The starting design is a 67-residue helical minibinder that lays its first and third helices against loops of its target, the chloroplastic thylakoid lumenal 17.4 kDa protein of flowering plants (Mesangiospermae). Every structure and binding effect described here is computed rather than measured.

Target sequence, possibly one domain of the protein: IKDTLMRTKPCTIRVDMPLQSDRLPPLSTDPNRCEAAFVGNTIGQANGVYDKVLDLRFCDFTNDKNNLKGKTLSAALMSGAKFDGADLTEVVMSKAYAVGASFKGTNFTNAVIDRANFGKADLEGAIFKNTVLSGSTFDEANMKDVDFEDTLIGYIDLQKLCRNTSINEDTRLELGCR

Starting binder: GPLTDDEKEFINLMLLYAQKKAVKRGLSPEQQEEVLERVRTTLEENHDKGIPPYRVIKDIIDEVAAQ

In silico complex, binder last:
Amino acid sequence: IKDTLMRTKPCTIRVDMPLQSDRLPPLSTDPNRCEAAFVGNTIGQANGVYDKVLDLRFCDFTNDKNNLKGKTLSAALMSGAKFDGADLTEVVMSKAYAVGASFKGTNFTNAVIDRANFGKADLEGAIFKNTVLSGSTFDEANMKDVDFEDTLIGYIDLQKLCRNTSINEDTRLELGCR
Amino acid sequence: GPLTDDEKEFINLMLLYAQKKAVKRGLSPEQQEEVLERVRTTLEENHDKGIPPYRVIKDIIDEVAAQ
């Protein structure tokens, strides 16, 4: 589809590629922007939903067990956010920009997290059981003690993931790393 | 409304995921086809809503397995 529609909106973010840091919109000044995560988005961001980006940057969801499960957080900006110990089971995080976010001990069981950017994220102890990870990247992420079980991940992304030296040997075996 | 390319790509991923789960659950090829048809229909008809795909898929698999 042509970029023309995206040119007419000042905060439009292209959804067909992982976001780059130099293309992020200014931080939202909405005092309720963090709580927007508790409502979430629609599947696939149809019908102009991208006009209203979930800007969760620097939000603190530490140990949130009640508000995020099952939510659709597609294309959310998560840089600097804290999800440590949060229950993100069954979430959709397609195309999320999670560079530099913290997910220590976060539970992603049954989540759909395709094409998300976890560059430099802290994923120590995160749980990726029964998770779709196709197209997601983890460059320079801290993956110590992550739990991968029964994930759907592309071959190229698996090869990149397997080069991360912070991943435990047991986890490497479960992923099918060589 | 019509599905965007992004919505089509997401739904295709969900169909692959649903088939993986149906196979692991031990569903027959015929049951697998029913699961995929129902998942596709449900996600396409609700593409503009915040429906949790995991729950949709799980519920359909459970219903088909119980037949």
């Amino acid at each position: 589809i042509k970029d023309t529609l995206m040119r007419t909106k000042p905060c439009t973010i292209r959804v067909d590629m992982p976001l780059q840091s130099d293309r992020l919109p200014p931080l939202s000044t909405d005092p309720n922007r963090c709580e927007a995560a508790f409502v979430g988005n629609t599947i696939g961001q149809a019908n102009g939903v991208y006009d209203k980006v979930l800007d969760l940057r620097f939000c603190d969801f530490t140990n949130d067990k009640n508000n995020l499960k099952g939510k659709t957080l597609s294309a959310a900006l998560m840089s600097g956010a804290k999800f440590d110990g949060a229950d993100l089971t069954e979430v959709v995080m397609s195309k999320a920009y999670a560079v530099g976010a913290s997910f220590k001990g976060t539970n992603f069981t049954n989540a759909v997290i395709d094409r998300a950017n976890f560059g430099k994220a802290d994923l120590e102890g995160a749980i990726f059981k029964n998770t779709v990870l196709s197209g997601s990247t983890f460059d320079e992420a801290n993956m110590k003690d992550v739990d991968f079980e029964d994930t759907l991940i592309g071959y190229i992304d698996l090869q990149k993931l397997c080069r991360n030296t912070s991943i435990n040997e047991d986890t490497r075996l479960e992923l099918g790393c060589r | 409304g019509p599905l965007t390319d992004d919505e089509k790509e997401f739904i295709n991923l969900m169909l692959l995921y649903a088939q993986k789960k149906a196979v692991k659950r031990g569903l027959s090829p015929e049951q697998q086809e029913e699961v995929l048809e129902r998942v596709r229909t449900t996600l396409e008809e609700n593409h503009d809503k915040g429906i949790p795909p995991y729950r949709v898929i799980k519920d359909i698999i459970d219903e088909v397995a119980a037949q």

Along helix 1, the binder's Asp6 and Glu9 meet positive target residues, Phe10, Leu13, Met14 and Tyr17 cover a partly nonpolar surface, and Lys20 and Lys24 reach target Asp150. Helix 3 contributes Pro53, Tyr54 and Arg55, and the loop before it runs past target Ile43. Each design changes the binder and is compared with the baseline, the best design so far.

## Met14 and Leu43

What does p.Met14Gln/p.Leu43Met do? The pair is disfavored by the calculation. In the baseline, Met14 of helix 1 rests on target Val112, while Leu43 of helix 2 only grazes target Ile43. The variant cannot be placed reliably. A polar amide may suit the valine poorly, but either change could be responsible.

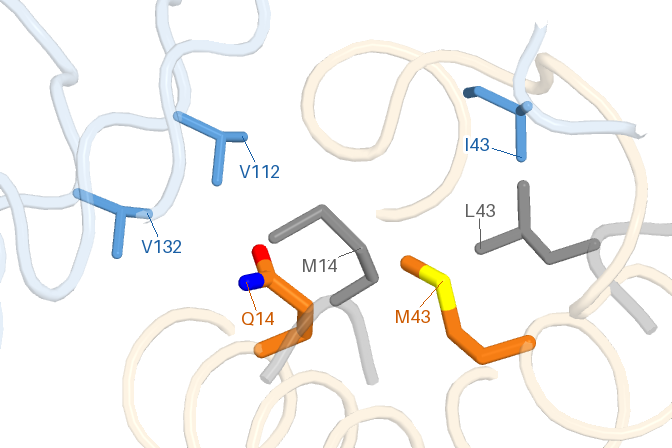
The p.Met14Gln/p.Leu43Met changes, with old side chains in gray, new ones in orange, and target Ile43, Val112 and Val132 in blue. Here and below, any dashes link polar atoms that lie close in one sampled model; only those that persist from model to model count as bonds in the text.

## Tyr17

Can a flexible chain replace a ring in helix 1, as in p.Tyr17Met? This change is expected to reduce affinity sharply. The tyrosine lies against target Asn130 and Val132 and hydrogen-bonds to the asparagine's side chain and backbone. Methionine has neither ring nor hydroxyl, which may be why no dependable binding arrangement emerges.

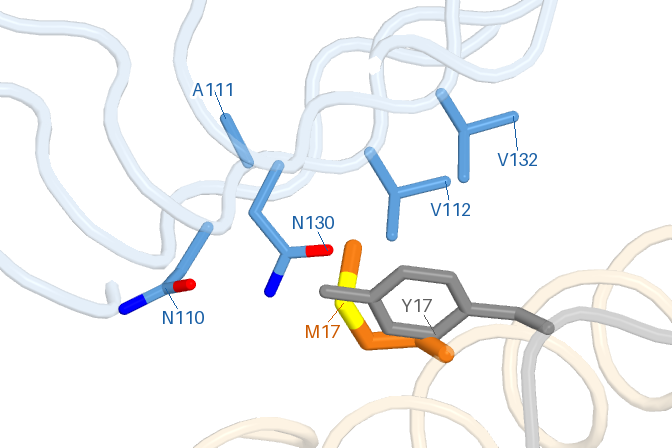
The p.Tyr17Met change beside target Asn130 and Val132.

## Lys20 and Lys21

How does p.Lys20His/p.Lys21Gln fare, further along helix 1? The calculation disfavors it. Lys20 forms a salt bridge with target Asp150 and hydrogen-bonds to the backbone of Asp150 and Thr151, while the binder's Lys21 just brushes target Asn130. The variant's placement is uncertain. Losing positive charge near an aspartate is a plausible cost, though the changes are not separated.

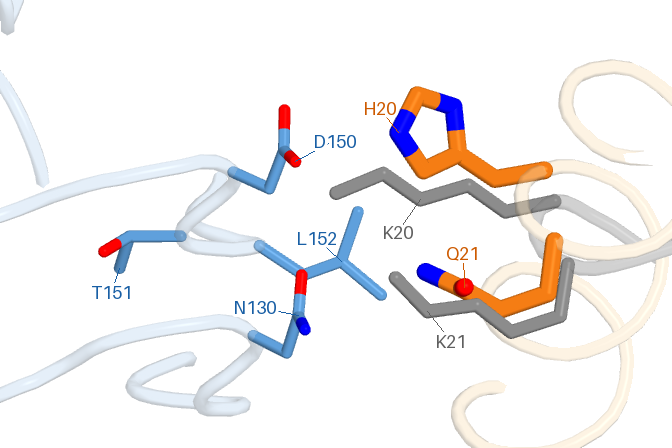
The p.Lys20His/p.Lys21Gln changes with target Asn130, Asp150, Thr151 and Leu152.

## Asp6 and Tyr54

What follows from p.Asp6Glu/p.Tyr54Leu? Together they are expected to reduce affinity. In helix 1, Glu6 keeps the salt bridges to target Lys95 and Arg115 and adds contact with target Asn47. In helix 3, Leu54 still touches target Glu90, but trades tyrosine's packing and hydrogen bond with Asn110 for the target's Val92, Ala111 and Val112. Binder Tyr17 also loses its bond to the side chain of target Asn130. The lost polar contacts may outweigh the new packing.

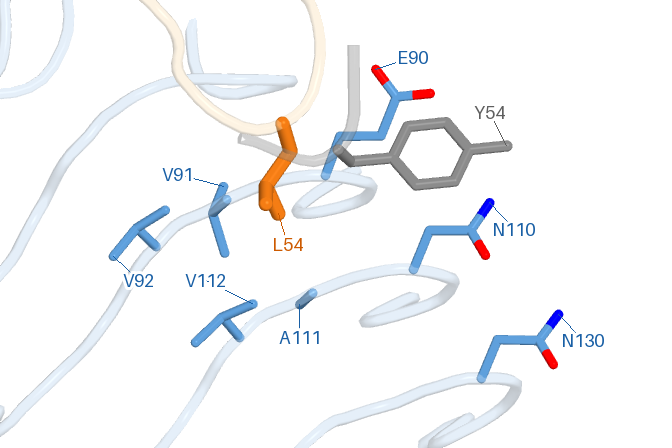
The p.Tyr54Leu change among target Glu90, Val92, Asn110 and Val112.

## Phe10 and Asp48

Does p.Phe10Tyr/p.Asp48Ser move the prediction? Expected affinity is about the same, and the baseline stays. The ring at position 10 remains on target Ile43 and exchanges target Val92 for Val112. In the loop, Ser48 skims the target much as aspartate does. Binder Tyr17 and Tyr54 lose hydrogen bonds, with no evident net cost.

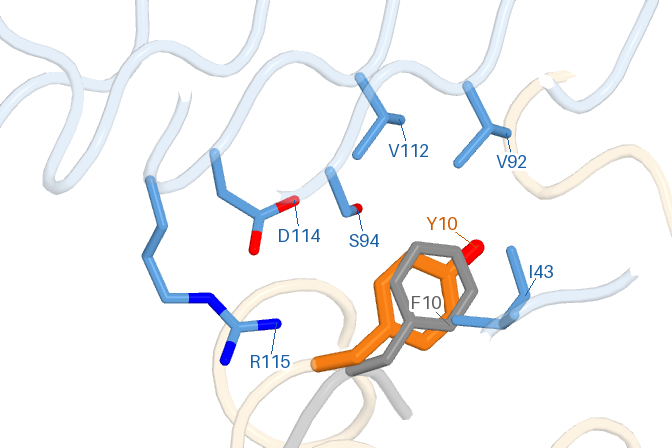
The p.Phe10Tyr change near target Ile43, Val92 and Val112.

## Leu43 alone

What if p.Leu43Ala shortens this helix 2 side chain? It is strongly disfavored by the calculation, and no convincing complex results. Leucine's faint contact with target Ile43 does not explain so large an effect. It may instead support the binder's own fold.

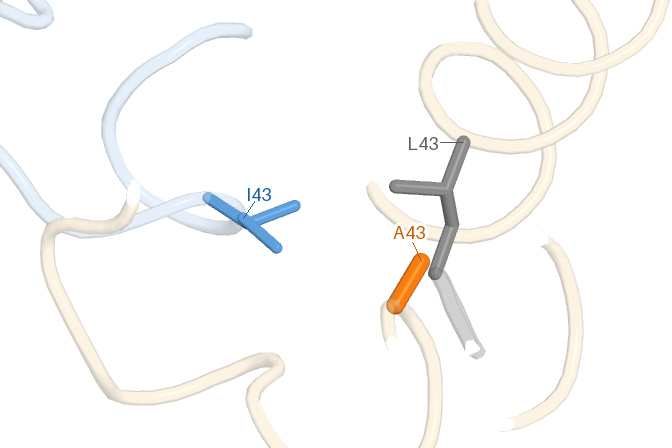
The binder's p.Leu43Ala change next to target Ile43.

## Asp6 alone

How does a charge reversal, p.Asp6Arg, play out? It is expected to reduce affinity greatly. Aspartate pairs with target Lys95 and Arg115, whereas the arginine variant finds no settled position. Repulsion from that positive patch is the likely reason, consistent with glutamate preserving the bridges earlier.

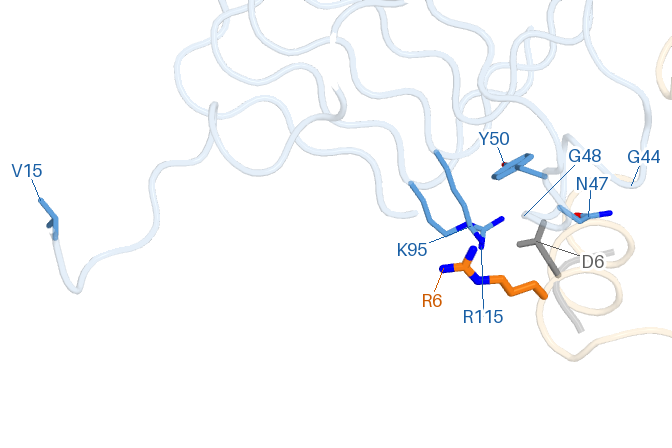
The p.Asp6Arg change with target Asn47, Lys95 and Arg115.

## His47 and Asp48

What happens in the binder's loop with p.His47Arg/p.Asp48Tyr? This pair is favored by the calculation and becomes the baseline. The old residues make only glancing contact around target Thr42 and Ile43. Now the backbone of Arg47 hydrogen-bonds to that of target Ile43 and Gly44, Tyr48 lies on target Gly44, and binder Asp6 gains contact with target Asn47. Glycine leaves its backbone accessible to a flat ring, which may help, but neither change can take the credit alone.

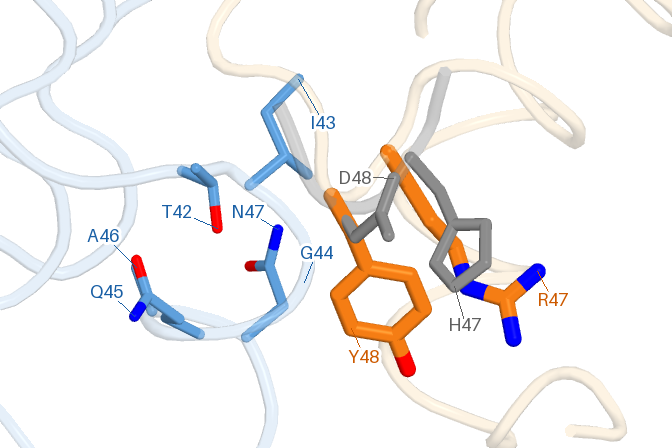
The p.His47Arg/p.Asp48Tyr changes along target Thr42 through Asn47.

## Asp59

With the new loop carried forward, does p.Asp59Glu matter? The calculation disfavors it. Neither side chain at this helix 3 position touches the target consistently, so the contacts leave the result unexplained.

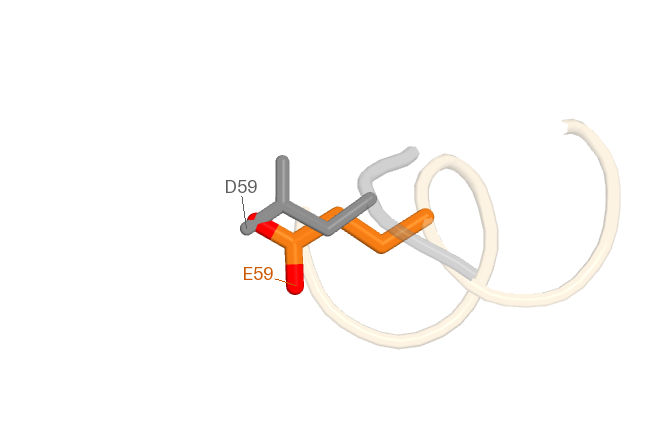
The p.Asp59Glu change, with no target residue near enough to draw.

## Glu7

What about a shorter acid in helix 1, p.Glu7Asp? The calculation is essentially indifferent, and Glu7 stays. Both residues sit at the fringe of target Gly44 and Asn47, so length seems to matter little in this baseline.

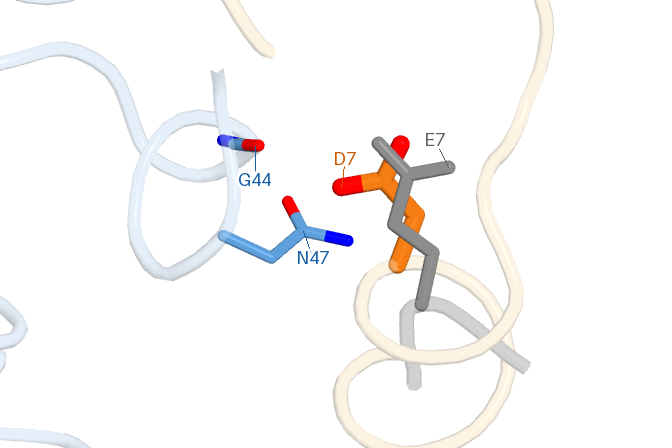
The p.Glu7Asp change near target Gly44 and Asn47.

## Tyr48

How does the loop respond to p.Tyr48Lys? The swap is expected to reduce affinity. Tyrosine's packing against target Gly44 gives way to light contact with target Thr42 and Gln45, although binder Glu7 now settles against the glycine. This suggests that a ring serves the spot better than a flexible, charged chain.

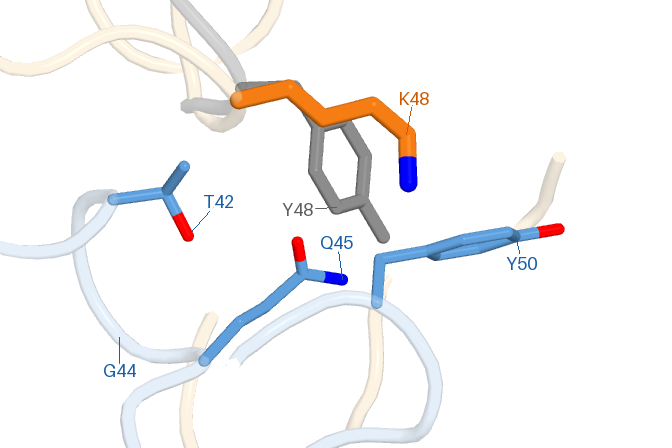
The p.Tyr48Lys change beside target Thr42, Gly44 and Gln45.

## Lys24 and Ile51

What comes of p.Lys24Glu/p.Ile51Thr? Predicted affinity is roughly unchanged, and neither change is kept. In helix 1, a salt bridge to target Asp150 becomes a meeting of like charges, and loop residue 51 loses its slight touch on target Ile43. Binder Tyr17 and Lys20 lose hydrogen bonds to the target backbone, and Tyr48 comes off target Gly44. These losses do not explain a neutral result.

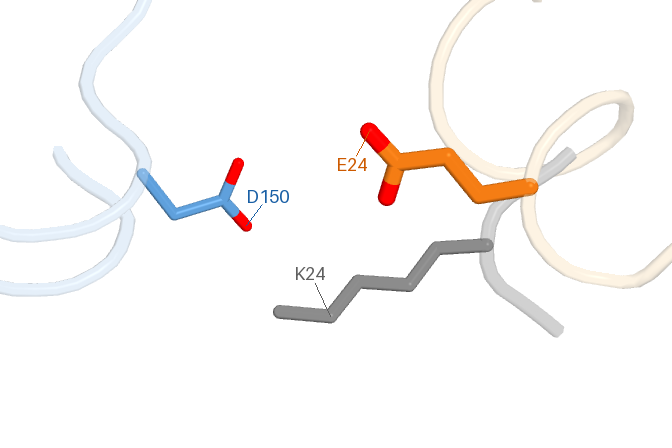
The p.Lys24Glu change with target Asp150.

## Arg55

Where does p.Arg55Ser, in helix 3, leave the design? It is heavily disfavored by the calculation. Arginine forms a salt bridge with target Glu90, while the short, neutral serine makes no lasting contact. The binder shifts, its Asp6 leaving target Asn47 and its Pro52 leaving target Gly70. The bridge may therefore help set the whole orientation.

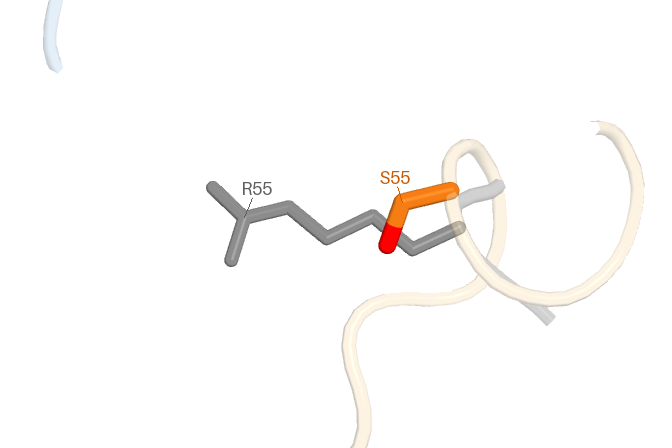
The p.Arg55Ser change, with the old binder laid onto the new pose and no target residue close enough to draw.

## Leu13

What is the effect of p.Leu13Ser, midway along helix 1? It is expected to reduce affinity by a wide margin. In the baseline, leucine fits against target Asp114 and Ser134, but with serine the binder has no trustworthy placement. Although those neighbors are polar, the site appears to need leucine's bulk, and serine may also weaken the helix.

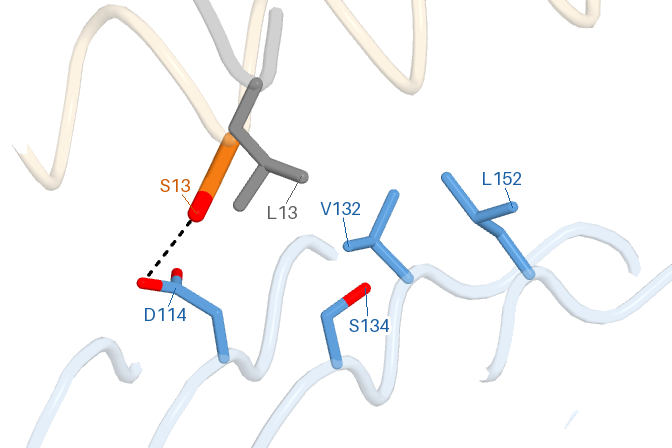
The p.Leu13Ser change among target Asp114, Val132, Ser134 and Leu152.

## Pro53

How is p.Pro53Asp received at the start of helix 3? The calculation strongly disfavors it. Proline sits on target Val92, and the aspartate variant cannot be positioned with confidence. A charge against valine, with target Glu90 nearby, is probably a poor match.

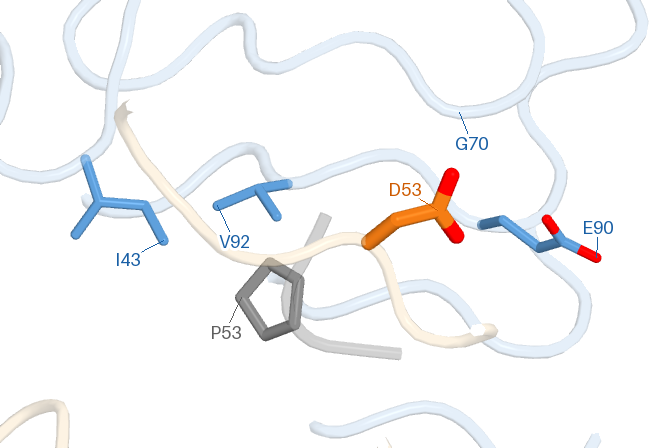
The p.Pro53Asp variant laid onto the earlier pose, with target Ile43, Gly70, Glu90 and Val92.

## Arg47

What does a branched, nonpolar residue do in the loop, as in p.Arg47Ile? It is expected to enhance affinity greatly, and it is kept. Ile47 retains the backbone hydrogen bonds to target Ile43 and Gly44 and adds packing against that isoleucine. Binder Glu7 now contacts target Gly44 and hydrogen-bonds to the backbone of target Gln45, a residue binder Tyr48 also leans on. Binder Asp6 loses contact with target Asn47. Nonpolar contact beside the paired backbones plausibly steadies the loop.

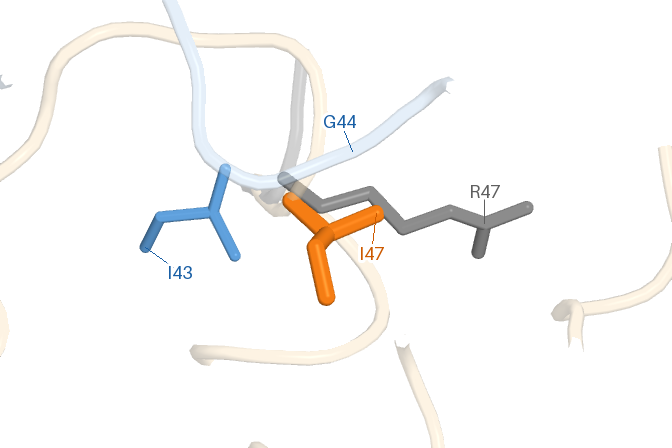
The p.Arg47Ile change against target Ile43 and Gly44.

## What this target wants

The best design overall is p.His47Ile/p.Asp48Tyr. The calculation strongly favors it over the start, and its interface is predicted with confidence.

Final binder: GPLTDDEKEFINLMLLYAQKKAVKRGLSPEQQEEVLERVRTTLEENIYKGIPPYRVIKDIIDEVAAQ

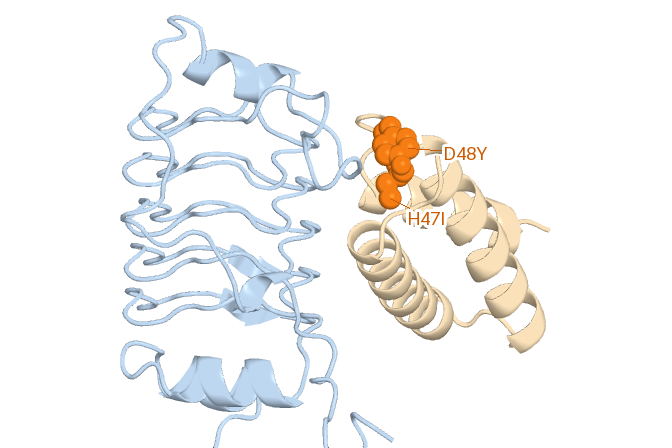
The final complex, with the target pale blue, the binder pale orange and side chains that differ from the start as orange spheres.

The predictions favor a binder loop that pairs its backbone with target Ile43 and Gly44, with nonpolar isoleucine at binder position 47 and an aromatic ring at 48. They also favor bulky, largely nonpolar side chains along helix 1, where Phe10, Leu13, Met14 and Tyr17 cover the surface around target Ile43, Val112 and Val132. Tyrosine appears tolerable at position 10. In helix 3, they favor keeping Pro53 on target Val92 and Tyr54 against target Glu90 and Asn110.

Around this center, the favored design matches charges: binder Asp6 and Glu9 face the target's Lys95 and Arg115 patch, and binder Arg55 faces target Glu90. Binder Lys21 and Lys24 pair with target Asp150 in the final model, although position 24 seems forgiving.

The largest predicted penalties mark what to avoid in the binder: reversing the charge at 6, cutting Leu13 or Arg55 down to serine, swapping Tyr17 for methionine, placing an acid at 53, or trimming Leu43, even though it scarcely meets the target.